Minibinder design against Salinivibrio MinC

The target is the probable septum site-determining protein MinC from Salinivibrio.

Target sequence: MLKQPELKGSTFTLSVLHLVDDNFNAAADILAEKVTQAPGFFEGAPVVADINRLSQCPDINALKRCLQATGMILVGLTGVTHNNTRQLALESGLAVLKSSKQSRIADPIQTPAKVITTPVRSGQQIYAKNADLVVLNHVSAGAEVIADGSIHIYGVLRGRAIAGASGQKKARIYCQNLQSELLSVAGSYWLSDKIPQEHVERPAMVSLNQESLQIDPLTL

Starting minibinder sequence: GLAEERRLRRRLHRLFQEYKAAIQAVREQPGPSDAESERNKATKMRQIRAIFNTLSALLAAERRRRAQ

Here is the predicted structure of the unmutated complex.
């Protein structure tokens, strides 16, 4: 039974050639060596060139020629930061790809907690991007504290606390005294009227259990 | 009164669903999040803040009326 054509997203693993010079001599040497070691293996293989480290727009035709000698097919560029380069790539029939989630191997990323030592007052908003947030004071009603990670409040939480703002479902909210207007973890939320009375004005840990918030006592 | 409060609560709930979807869309993108995706998340949070402030003001006004 024939169906209509579909446009669906999918993922493919592609080789990435990381360029380090504008004339491609280092790349040509490495590719020639690999072809010598495995003749025919690269015939027709798709490759993406990463130009992030280059100081200027590469000569795209020269890059195509370099790869054609190996039998590989240049299908796109990544690491493109300038609109002029993007336009040239598209005019040459190349896709411009966003970096993968693991576009490079680097030292483990460490994101120190953002530390606030003063009260967070009504109308103020604090955001800890890619980090936990530590407030060594109170969070007033009408104040808002947001973190991509967990939130630790060594004081009274009266305002709003939004943890896991990037979708981290294991993020938690800790406070010494729970009187919050709004709690959220990874997009799930409670208004103050959902908070069980046994936890009000007490030390608490707020977490996400499946799709619903959960509060546990925090023994201090 | 009550009808307005219910409308604000429904709108707030809808905004949080949209915020959750915006978070998921960012996490499903290959590579690091871009500035447009971060702006979209920030826009949803700004909308949530505005509705919550309106709801909070309504509830505060209702408490004052009952106390007189």
């Amino acid at each position: 039974m024939l169906k209509q054509p579909e446009l669906k997203g999918s993922t493919f693993t592609l080789s990435v050639l990381h360029l380090v010079d504008d004339n491609f001599n280092a790349a040509a040497d490495i590719l020639a060596e690999k072809v010598t070691q495995a003749p025919g293996f690269f015939e027709g293989a798709p490759v993406v060139a990463d130009i992030n480290r280059l100081s200027q727009c590469p000569d795209i035709n020269a890059l195509k020629r370099c790869l054609q000698a190996t039998g590989m097919i240049l299908v796109g560029l990544t690491g493109v930061t300038h609109n002029n380069t993007r336009q040239l790539a598209l005019e040459s029939g190349l896709a411009v790809l966003k970096s993968s989630k693991q576009s490079r191997i680097a030292d483990p990323i460490q994101t120190p907690a953002k530390v606030i030592t003063t009260p967070v007052r009504s109308g103020q908003q604090i955001y800890a991007k890619n980090a936990d947030l530590v407030v060594l004071n109170h969070v007033s009603a009408g104040a808002e504290v947001i973190a991509d990670g967990s939130i630790h409040i060594y004081g009274v939480l009266r305002g709003r606390a939004i943890a896991g703002a990037s979708g981290q479902k294991k993020a938690r909210i800790y406070c010494q005294n729970l009187q919050s207007e709004l709690l959220s973890v990874a997009g799930s939320y409670w208004l103050s009227d959902k908070i069980p009375q046994e936890h009000v004005e007490r030390p608490a840990m707020v977490s996400l259990n499946q799709e619903s918030l959960q509060i546990d006592p925090l023994t201090l | 009164g009550l009808a307005e409060e219910r409308r604000l609560r429904r709108r707030l709930h809808r905004l949080f669903q949209e915020y959750k979807a915006a978070i998921q869309a960012v996490r499903e993108q290959p590579g690091p999040s871009d500035a447009e995706s971060e702006r979209n998340k920030a826009t949803k949070m700004r909308q949530i803040r505005a509705i919550f402030n309106t709801l909070s003001a309504l509830l505060a006004a209702e408490r004052r009326r009952r106390a007189q």

All structures and binding changes described here are computed predictions, with no laboratory measurement behind them.

Mutant 1. L12E, F16Y and P32I are made in the starting design, which serves as the first parent (the best design so far). In binder helix 1, Leu12 rests against the target's Leu191 and Phe16 against its Leu182 and Tyr189, while Pro32, in the loop, only grazes target Ser99. The modelled interface deteriorates sharply, and the parent is kept. The mutant cannot be placed on the target with confidence. A carboxylate and a hydroxyl may be costly to bury on this largely nonpolar patch, though the effects of the substitutions cannot be separated.

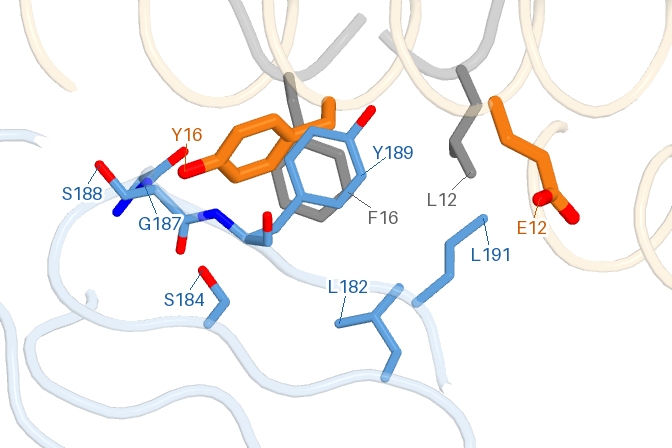
F16Y and L12E near target Leu182, Tyr189 and Leu191, with old side chains in gray, new ones in orange and target residues in blue. Dashes in these pictures mark polar contacts in a single prediction; a bond that most other predictions lack is treated as absent in the text.

Mutant 2. A21E falls in helix 1, P30E in the loop and L59Q in helix 2. Ala21 and Leu59 have no consistent contact with the target, and Pro30 brushes its Ser99 and Ser100. The modelled interaction gets stronger, and this mutant becomes the parent. The binder shifts position, with Glu30 lightly touching target Thr81, Lys98 and Ser99, while Glu21 and Gln59 find no regular partner. These contacts do not explain the gain. Polar side chains may simply suit these peripheral positions better.

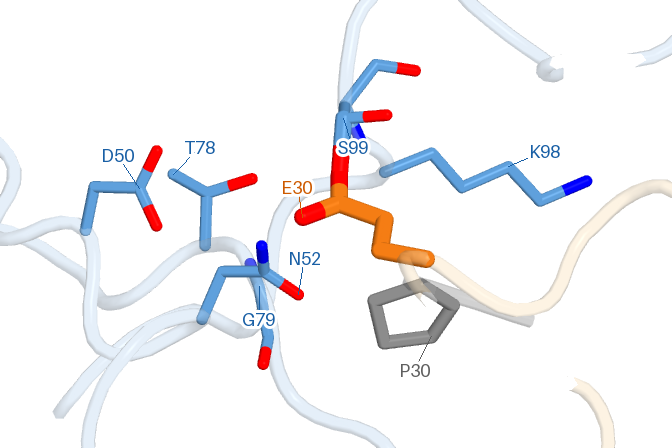
P30E with target Asp50, Asn52, Thr78, Gly79, Lys98 and Ser99.

Mutant 3. This mutant combines F16V, R27L and L55Y. Phe16 lies against target Leu182 and Tyr189. Arg27, also in helix 1, hydrogen-bonds to the backbone of target Ser166 and leans on Gly167, and Leu55 in helix 2 just reaches target Leu191. The combination is predicted to destabilize the complex severely and is dropped. The binder adopts a different orientation, in which Val16 hardly meets Tyr189 and Leu27 has no lasting contact. Tyr55 packs against target Leu191 and Asp193 and hydrogen-bonds to Ser192 and the Asp193 backbone. Its new contacts apparently do not make up for the loosened hold of helix 1.

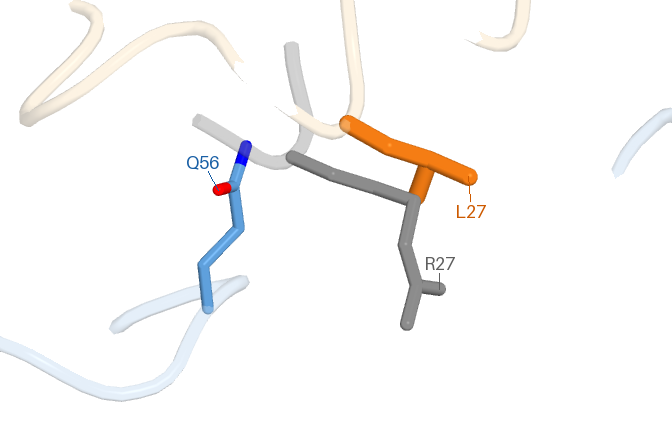
R27L with target Gln56.

Mutant 4. K41I and R49Y both lie in helix 2. Lys41 skims target Ala165 and Ser166. Arg49 packs against target Gln125 and forms a salt bridge with Glu144, although it also sits near the like-charged Arg160. The modelled interaction gets much weaker, so the parent stays. No reliable binding mode emerges. Tyrosine cannot supply the positive charge that pairs with Glu144, which is a plausible cause, but Ile41 may contribute too.

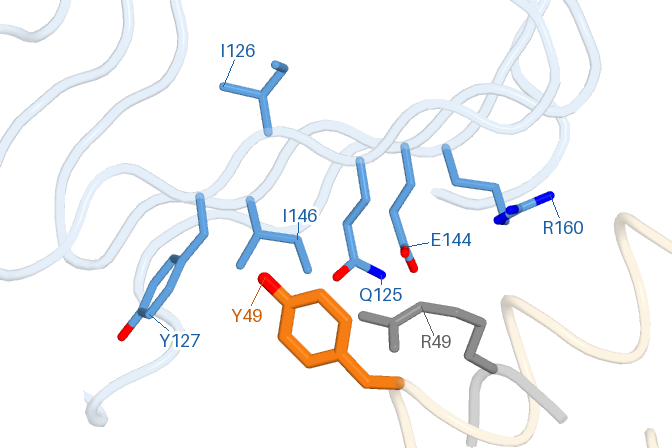
R49Y with target Gln125, Tyr127, Glu144, Ile146 and Arg160.

Mutant 5. The substitutions are R9K, R27H and G31N. Arg9 in helix 1 forms a salt bridge with target Asp193, Arg27 engages the target's Ser166 backbone and Gly167, and Gly31 in the loop has no steady partner. The modelled interface is essentially unchanged, and the parent is retained. Lys9 keeps the salt bridge and adds packing against target Leu191. His27 stays on Gly167 without the hydrogen bond, and Asn31 remains free. Binder Phe16, Tyr19 and Ile23 gain packing against target Ser184, Ala165 and Ser166, respectively. Either basic residue seems to serve at position 9, and the Arg27 hydrogen bond appears dispensable here.

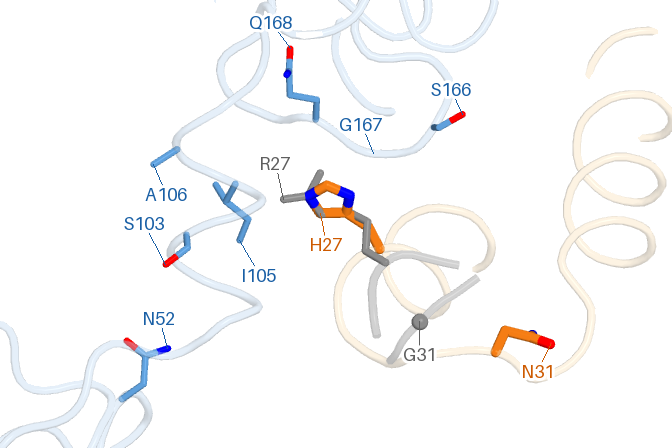
R27H and G31N with target Asn52, Ser103, Ile105, Ser166, Gly167 and Gln168.

Mutant 6. F16Y is paired with N53S. Phe16 sits on target Leu182 and Tyr189, whereas Asn53 in helix 2 has only a glancing contact with target Arg160. The pair is predicted to destabilize the complex greatly and is not carried forward. The model finds no convincing placement for the binder. Since Asn53 makes so little contact, Tyr16 is the likelier cause, perhaps because its hydroxyl has neither room nor a partner, but it is not tested alone.

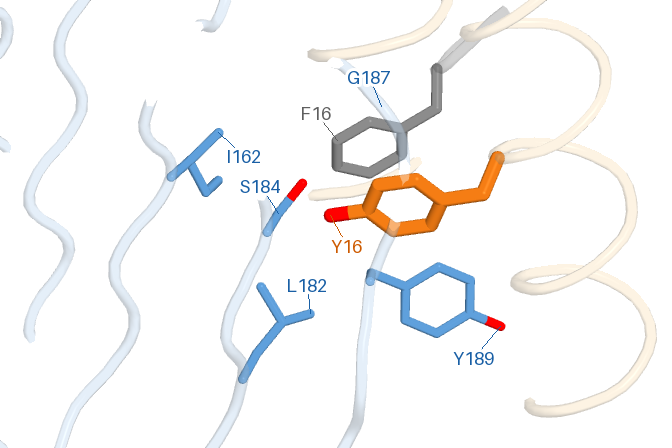
F16Y with target Ile162, Leu182, Ser184, Gly187 and Tyr189.

Mutant 7. I23Q and F52D alter one residue in each helix. Ile23 lightly touches the target loops at Ala165 to Gly167 and at Ala186 and Gly187. Phe52 packs among target Arg160, Glu181, Leu182 and Leu191. The modelled interface deteriorates badly, leaving the parent in place. The binder docks differently, with Gln23 hydrogen-bonded to target Glu144 and resting on Ile146. Asp52 contacts target Leu191 and hydrogen-bonds to Ser192 and the Asp193 backbone, but lies near the negative charge of Asp193. Swapping a large ring for a small acid probably removes a hydrophobic anchor.

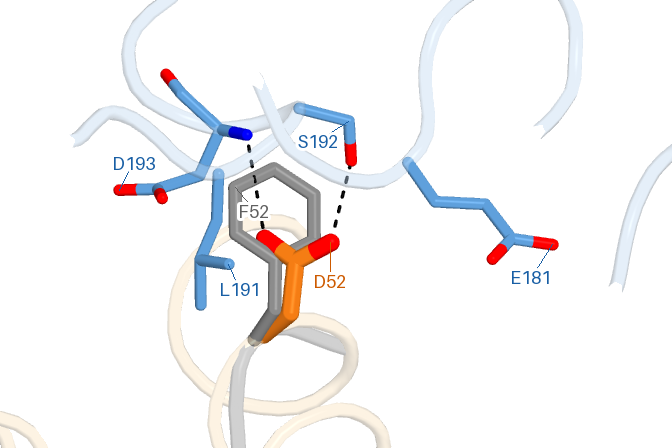
F52D with target Glu181, Leu191, Ser192 and Asp193.

Mutant 8. Here the substitutions are Y19D, Q47M and A60D. Tyr19 in helix 1 hydrogen-bonds to the backbone of target Ala165 and lies against Gly187, while Gln47 and Ala60 in helix 2 have no regular target contact. The modelled interaction is about as strong as before, and the parent stays. Asp19 only grazes Gly187, and Met47 and Asp60 remain unengaged. The binder shifts, losing its hydrogen bonds from His13 to target Tyr189 and from Arg27 to target Ser166, along with Met45's packing against target Ile162. New packing may compensate, as Leu12 reaches target Tyr189 and Phe16 reaches target Ser184 and Gly187.

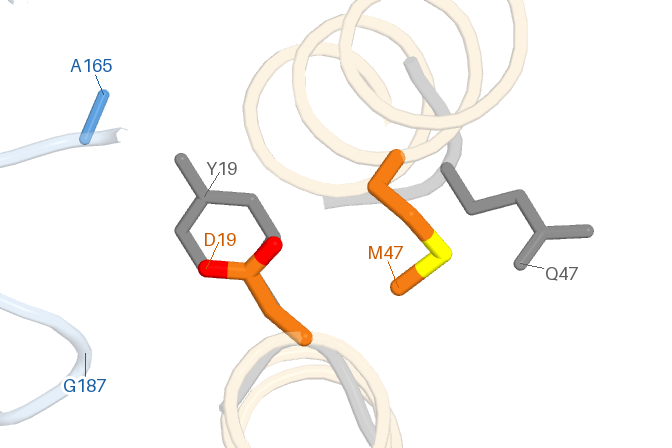
Y19D and Q47M with target Ala165 and Gly187.

Mutant 9. H13F, F16M and R27I all fall in helix 1. His13 hydrogen-bonds to target Tyr189, Phe16 packs against that residue and Leu182, and Arg27 meets target Ser166 and Gly167. The modelled interaction gets far weaker, and the mutant is set aside. Its position on the target is uncertain. Phe13 and Ile27 cannot form the old side-chain hydrogen bonds, but mutant 8 tolerates losing those bonds, so added nonpolar bulk or the flexible Met16 may matter more.

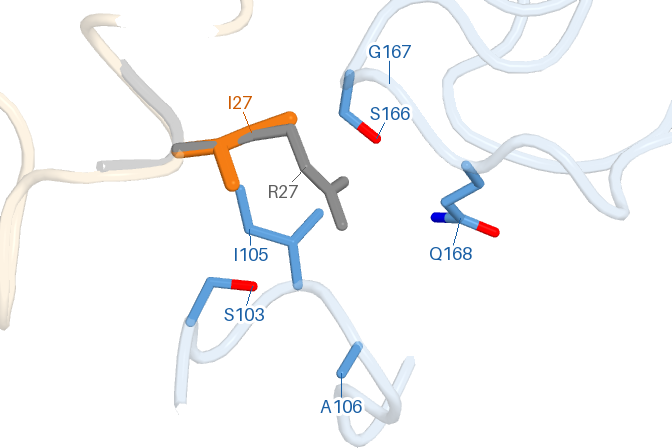
R27I with target Ser103, Ile105, Ser166, Gly167 and Gln168.

Mutant 10. R27M, E30L and L55M are introduced together. Arg27 contacts target Ser166 and Gly167, Glu30 brushes target Thr81, Lys98 and Ser99, and Leu55 is in marginal contact with target Leu191. A large destabilization of the complex is predicted, so the parent is kept. No dependable bound structure is obtained. Replacing charged residues in and near the loop with greasy ones may be unfavorable, but the light contacts involved hardly explain so large an effect.

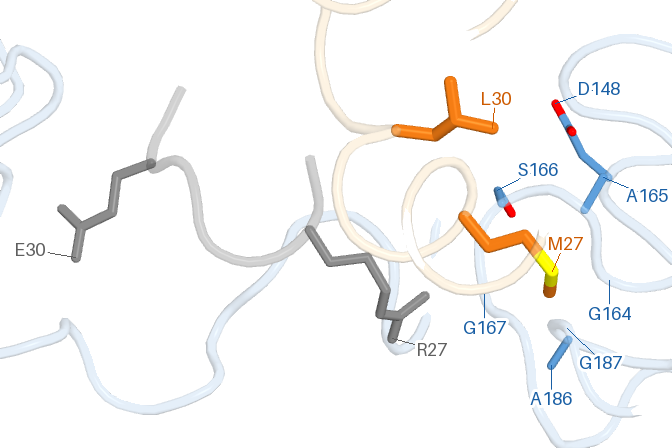
R27M and E30L with target Asp148, Ala165, Ser166, Gly167, Ala186 and Gly187.

Mutant 11. F16M is combined with R49E. Phe16 covers target Leu182 and Tyr189, and Arg49 lies along target Gln125, paired with Glu144 and close to Arg160. The modelled interface deteriorates steeply, and neither substitution is kept. In a shifted arrangement, Met16 packs only against Tyr189, and Glu49 hydrogen-bonds to Gln125 but faces the like charge of Glu144. Binder Arg9, Arg27 and Phe52 also lose their contacts with target Asp193, Ser166 and Glu181, respectively. Turning a salt bridge into a repulsion is a likely cause, consistent with mutant 4, although Met16 may share responsibility.

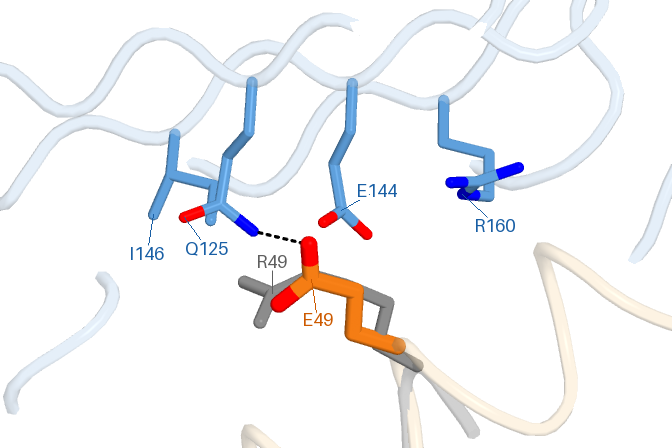
R49E with target Gln125, Glu144, Ile146 and Arg160.

Mutant 12. This mutant carries F16Y, I23L and F52L. Phe16 rests on target Leu182 and Tyr189, Ile23 skims the target loops around Ser166 and Gly187, and Phe52 contacts target Arg160, Glu181, Leu182 and Leu191. The modelled interaction becomes much weaker, and the parent stands. As with the earlier Tyr16 mutants, the binder has no well-defined placement. Leucine may also fill the space of Phe52 poorly, but Tyr16 prevents a separate judgment.

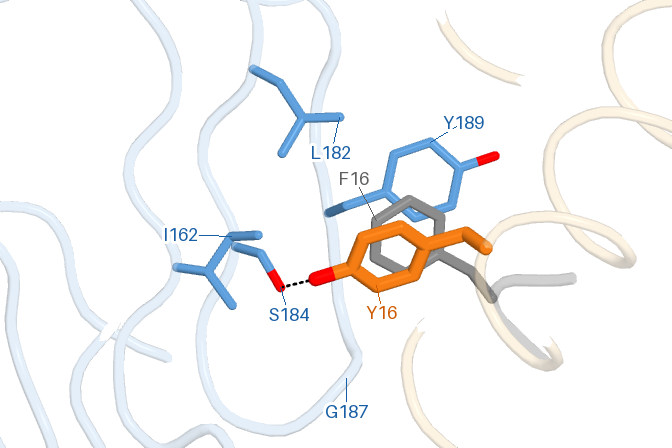
F16Y with target Ile162, Leu182, Ser184, Gly187 and Tyr189.

Mutant 13. The substitutions are K20D, I23K and L55Q. Lys20 in helix 1 lies against target Gly187 and forms a salt bridge with Glu211. Ile23 touches the target loops near Ser166 and Gly187 only lightly, as Leu55 does target Leu191. Together they are predicted to destabilize the complex heavily and are discarded. The model cannot settle on a binding mode. Asp20 would probably repel Glu211, and Lys23 and Gln55 would bring polar groups to places previously occupied by hydrocarbon.

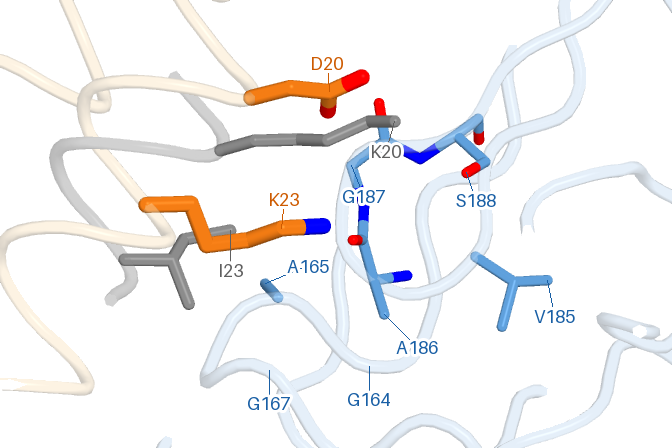
K20D and I23K with target Ala165, Gly167, Ala186, Gly187 and Ser188.

Mutant 14. F16I is paired with K41N. Phe16 packs against target Leu182 and Tyr189, and Lys41 skims target Ala165 and Ser166. The modelled interface improves greatly, and this mutant becomes the parent. Ile16 packs against Tyr189, and Asn41 hydrogen-bonds to target Tyr127. As the binder shifts, Lys20 gains a hydrogen bond to target Ser188 and Ile23 settles onto target Ser166 and Gly167. Arg27 loses its hydrogen bond to Ser166, and Met45 and Arg49 lose their packing against target Ile162 and Gln125, respectively. Isoleucine, bulkier than valine and less flexible than methionine, may let the helix seat better, while Asn41 offers a hydrogen bond that Ile41 could not. Neither substitution is isolated, so the credit belongs to the pair.

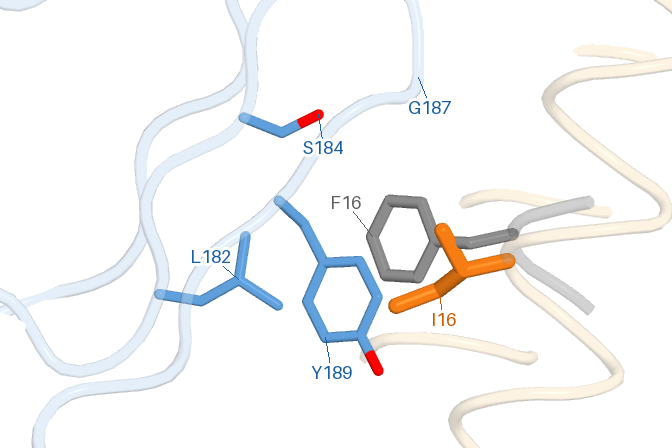
F16I with target Leu182, Ser184, Gly187 and Tyr189.

Mutant 15. Q24E and A25V lie in helix 1 and E30S in the loop. Gln24 just reaches target Lys169, while Ala25 and, in this parent, Glu30 have no steady partner. The predicted stability of the complex hardly changes, and the parent is retained. Glu24 sits near the like charge of target Glu211, Val25 stays free, and Ser30 rests on target Ser99. Lys20 loses its hydrogen bond to target Ser188, and Arg27 trades packing against target Ser166 for Gln168. These small gains and losses seem to cancel.

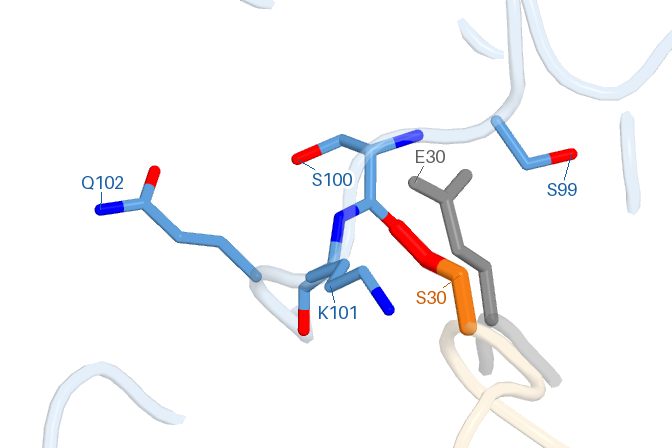
E30S with target Ser99, Ser100, Lys101 and Gln102.

Mutant 16. R9M, K44R and Q59L are made together. Arg9 pairs with target Asp193. Lys44 in helix 2 forms a salt bridge with target Asp148, hydrogen-bonds to Tyr127 and Ser166, and packs against Ala165. Gln59, in this parent, hydrogen-bonds to target Arg160. The modelled interaction gets far weaker, so the parent stays. No trustworthy placement is found. Met9 and Leu59 cannot make the old polar contacts, and arginine, although still positive, may be too bulky for the site Lys44 occupies.

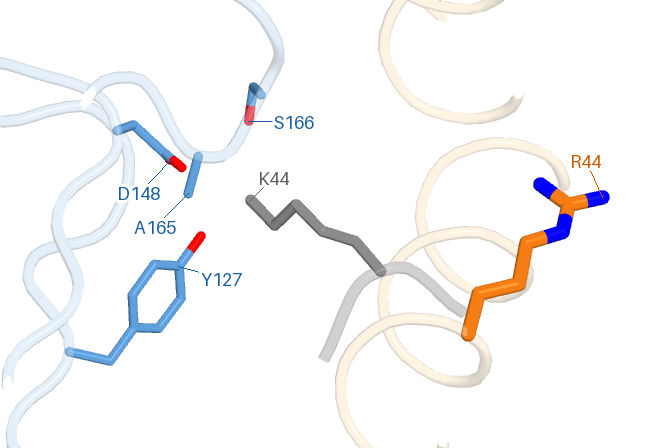
K44R with target Tyr127, Asp148, Ala165 and Ser166.

The best design overall is mutant 14, which carries F16I, A21E, P30E, K41N and L59Q. Its interface is modelled with confidence, and its predicted interaction is far stronger than that of the starting design.

Final minibinder sequence: GLAEERRLRRRLHRLIQEYKEAIQAVREQEGPSDAESERNNATKMRQIRAIFNTLSALQAAERRRRAQ

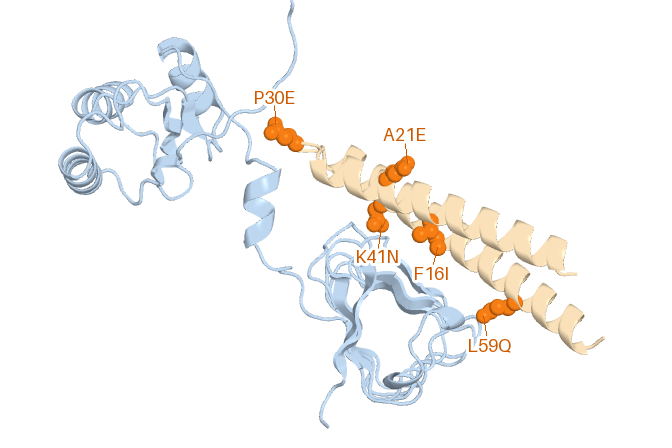
The whole final complex, with the target in pale blue, the binder in pale orange and side chains that differ from the start as orange spheres.

The predictions favor a two-helix binder with nonpolar packing bordered by complementary charges, though every inference about a single position rests on combined substitutions. On helix 1, binder Leu12 and Ile16 cover target Leu191 and Tyr189, His13 hydrogen-bonds to Tyr189, and Ile23 rests on target Ser166, Gly167 and Ala186. On helix 2, binder Phe52 lies among target Glu144, Ile146, Arg160 and Ile162, supported by Ile48 on the two isoleucines, Met45 on target Tyr127 and Leu55 on target Arg160 and Leu182.

Around this core, the models favor positive side chains at binder positions 9, 20, 44 and 49, facing target Asp193, Glu211, Asp148 and Glu144, respectively, with lysine the safer choice at 44. Binder Glu38 pairs with target Lys129. Neutral polar residues supply hydrogen bonds, from Asn41 to target Tyr127 and from Ser56 and Gln59 to target Arg160. Binder positions 19, 24, 25, 31, 47 and 60 appear more tolerant. The predictions argue against acids at 20 or 49, tyrosine, methionine or valine at 16, aliphatic replacements for Arg27, charged residues at 12, 23 or 52, and giving up the ring of Phe52.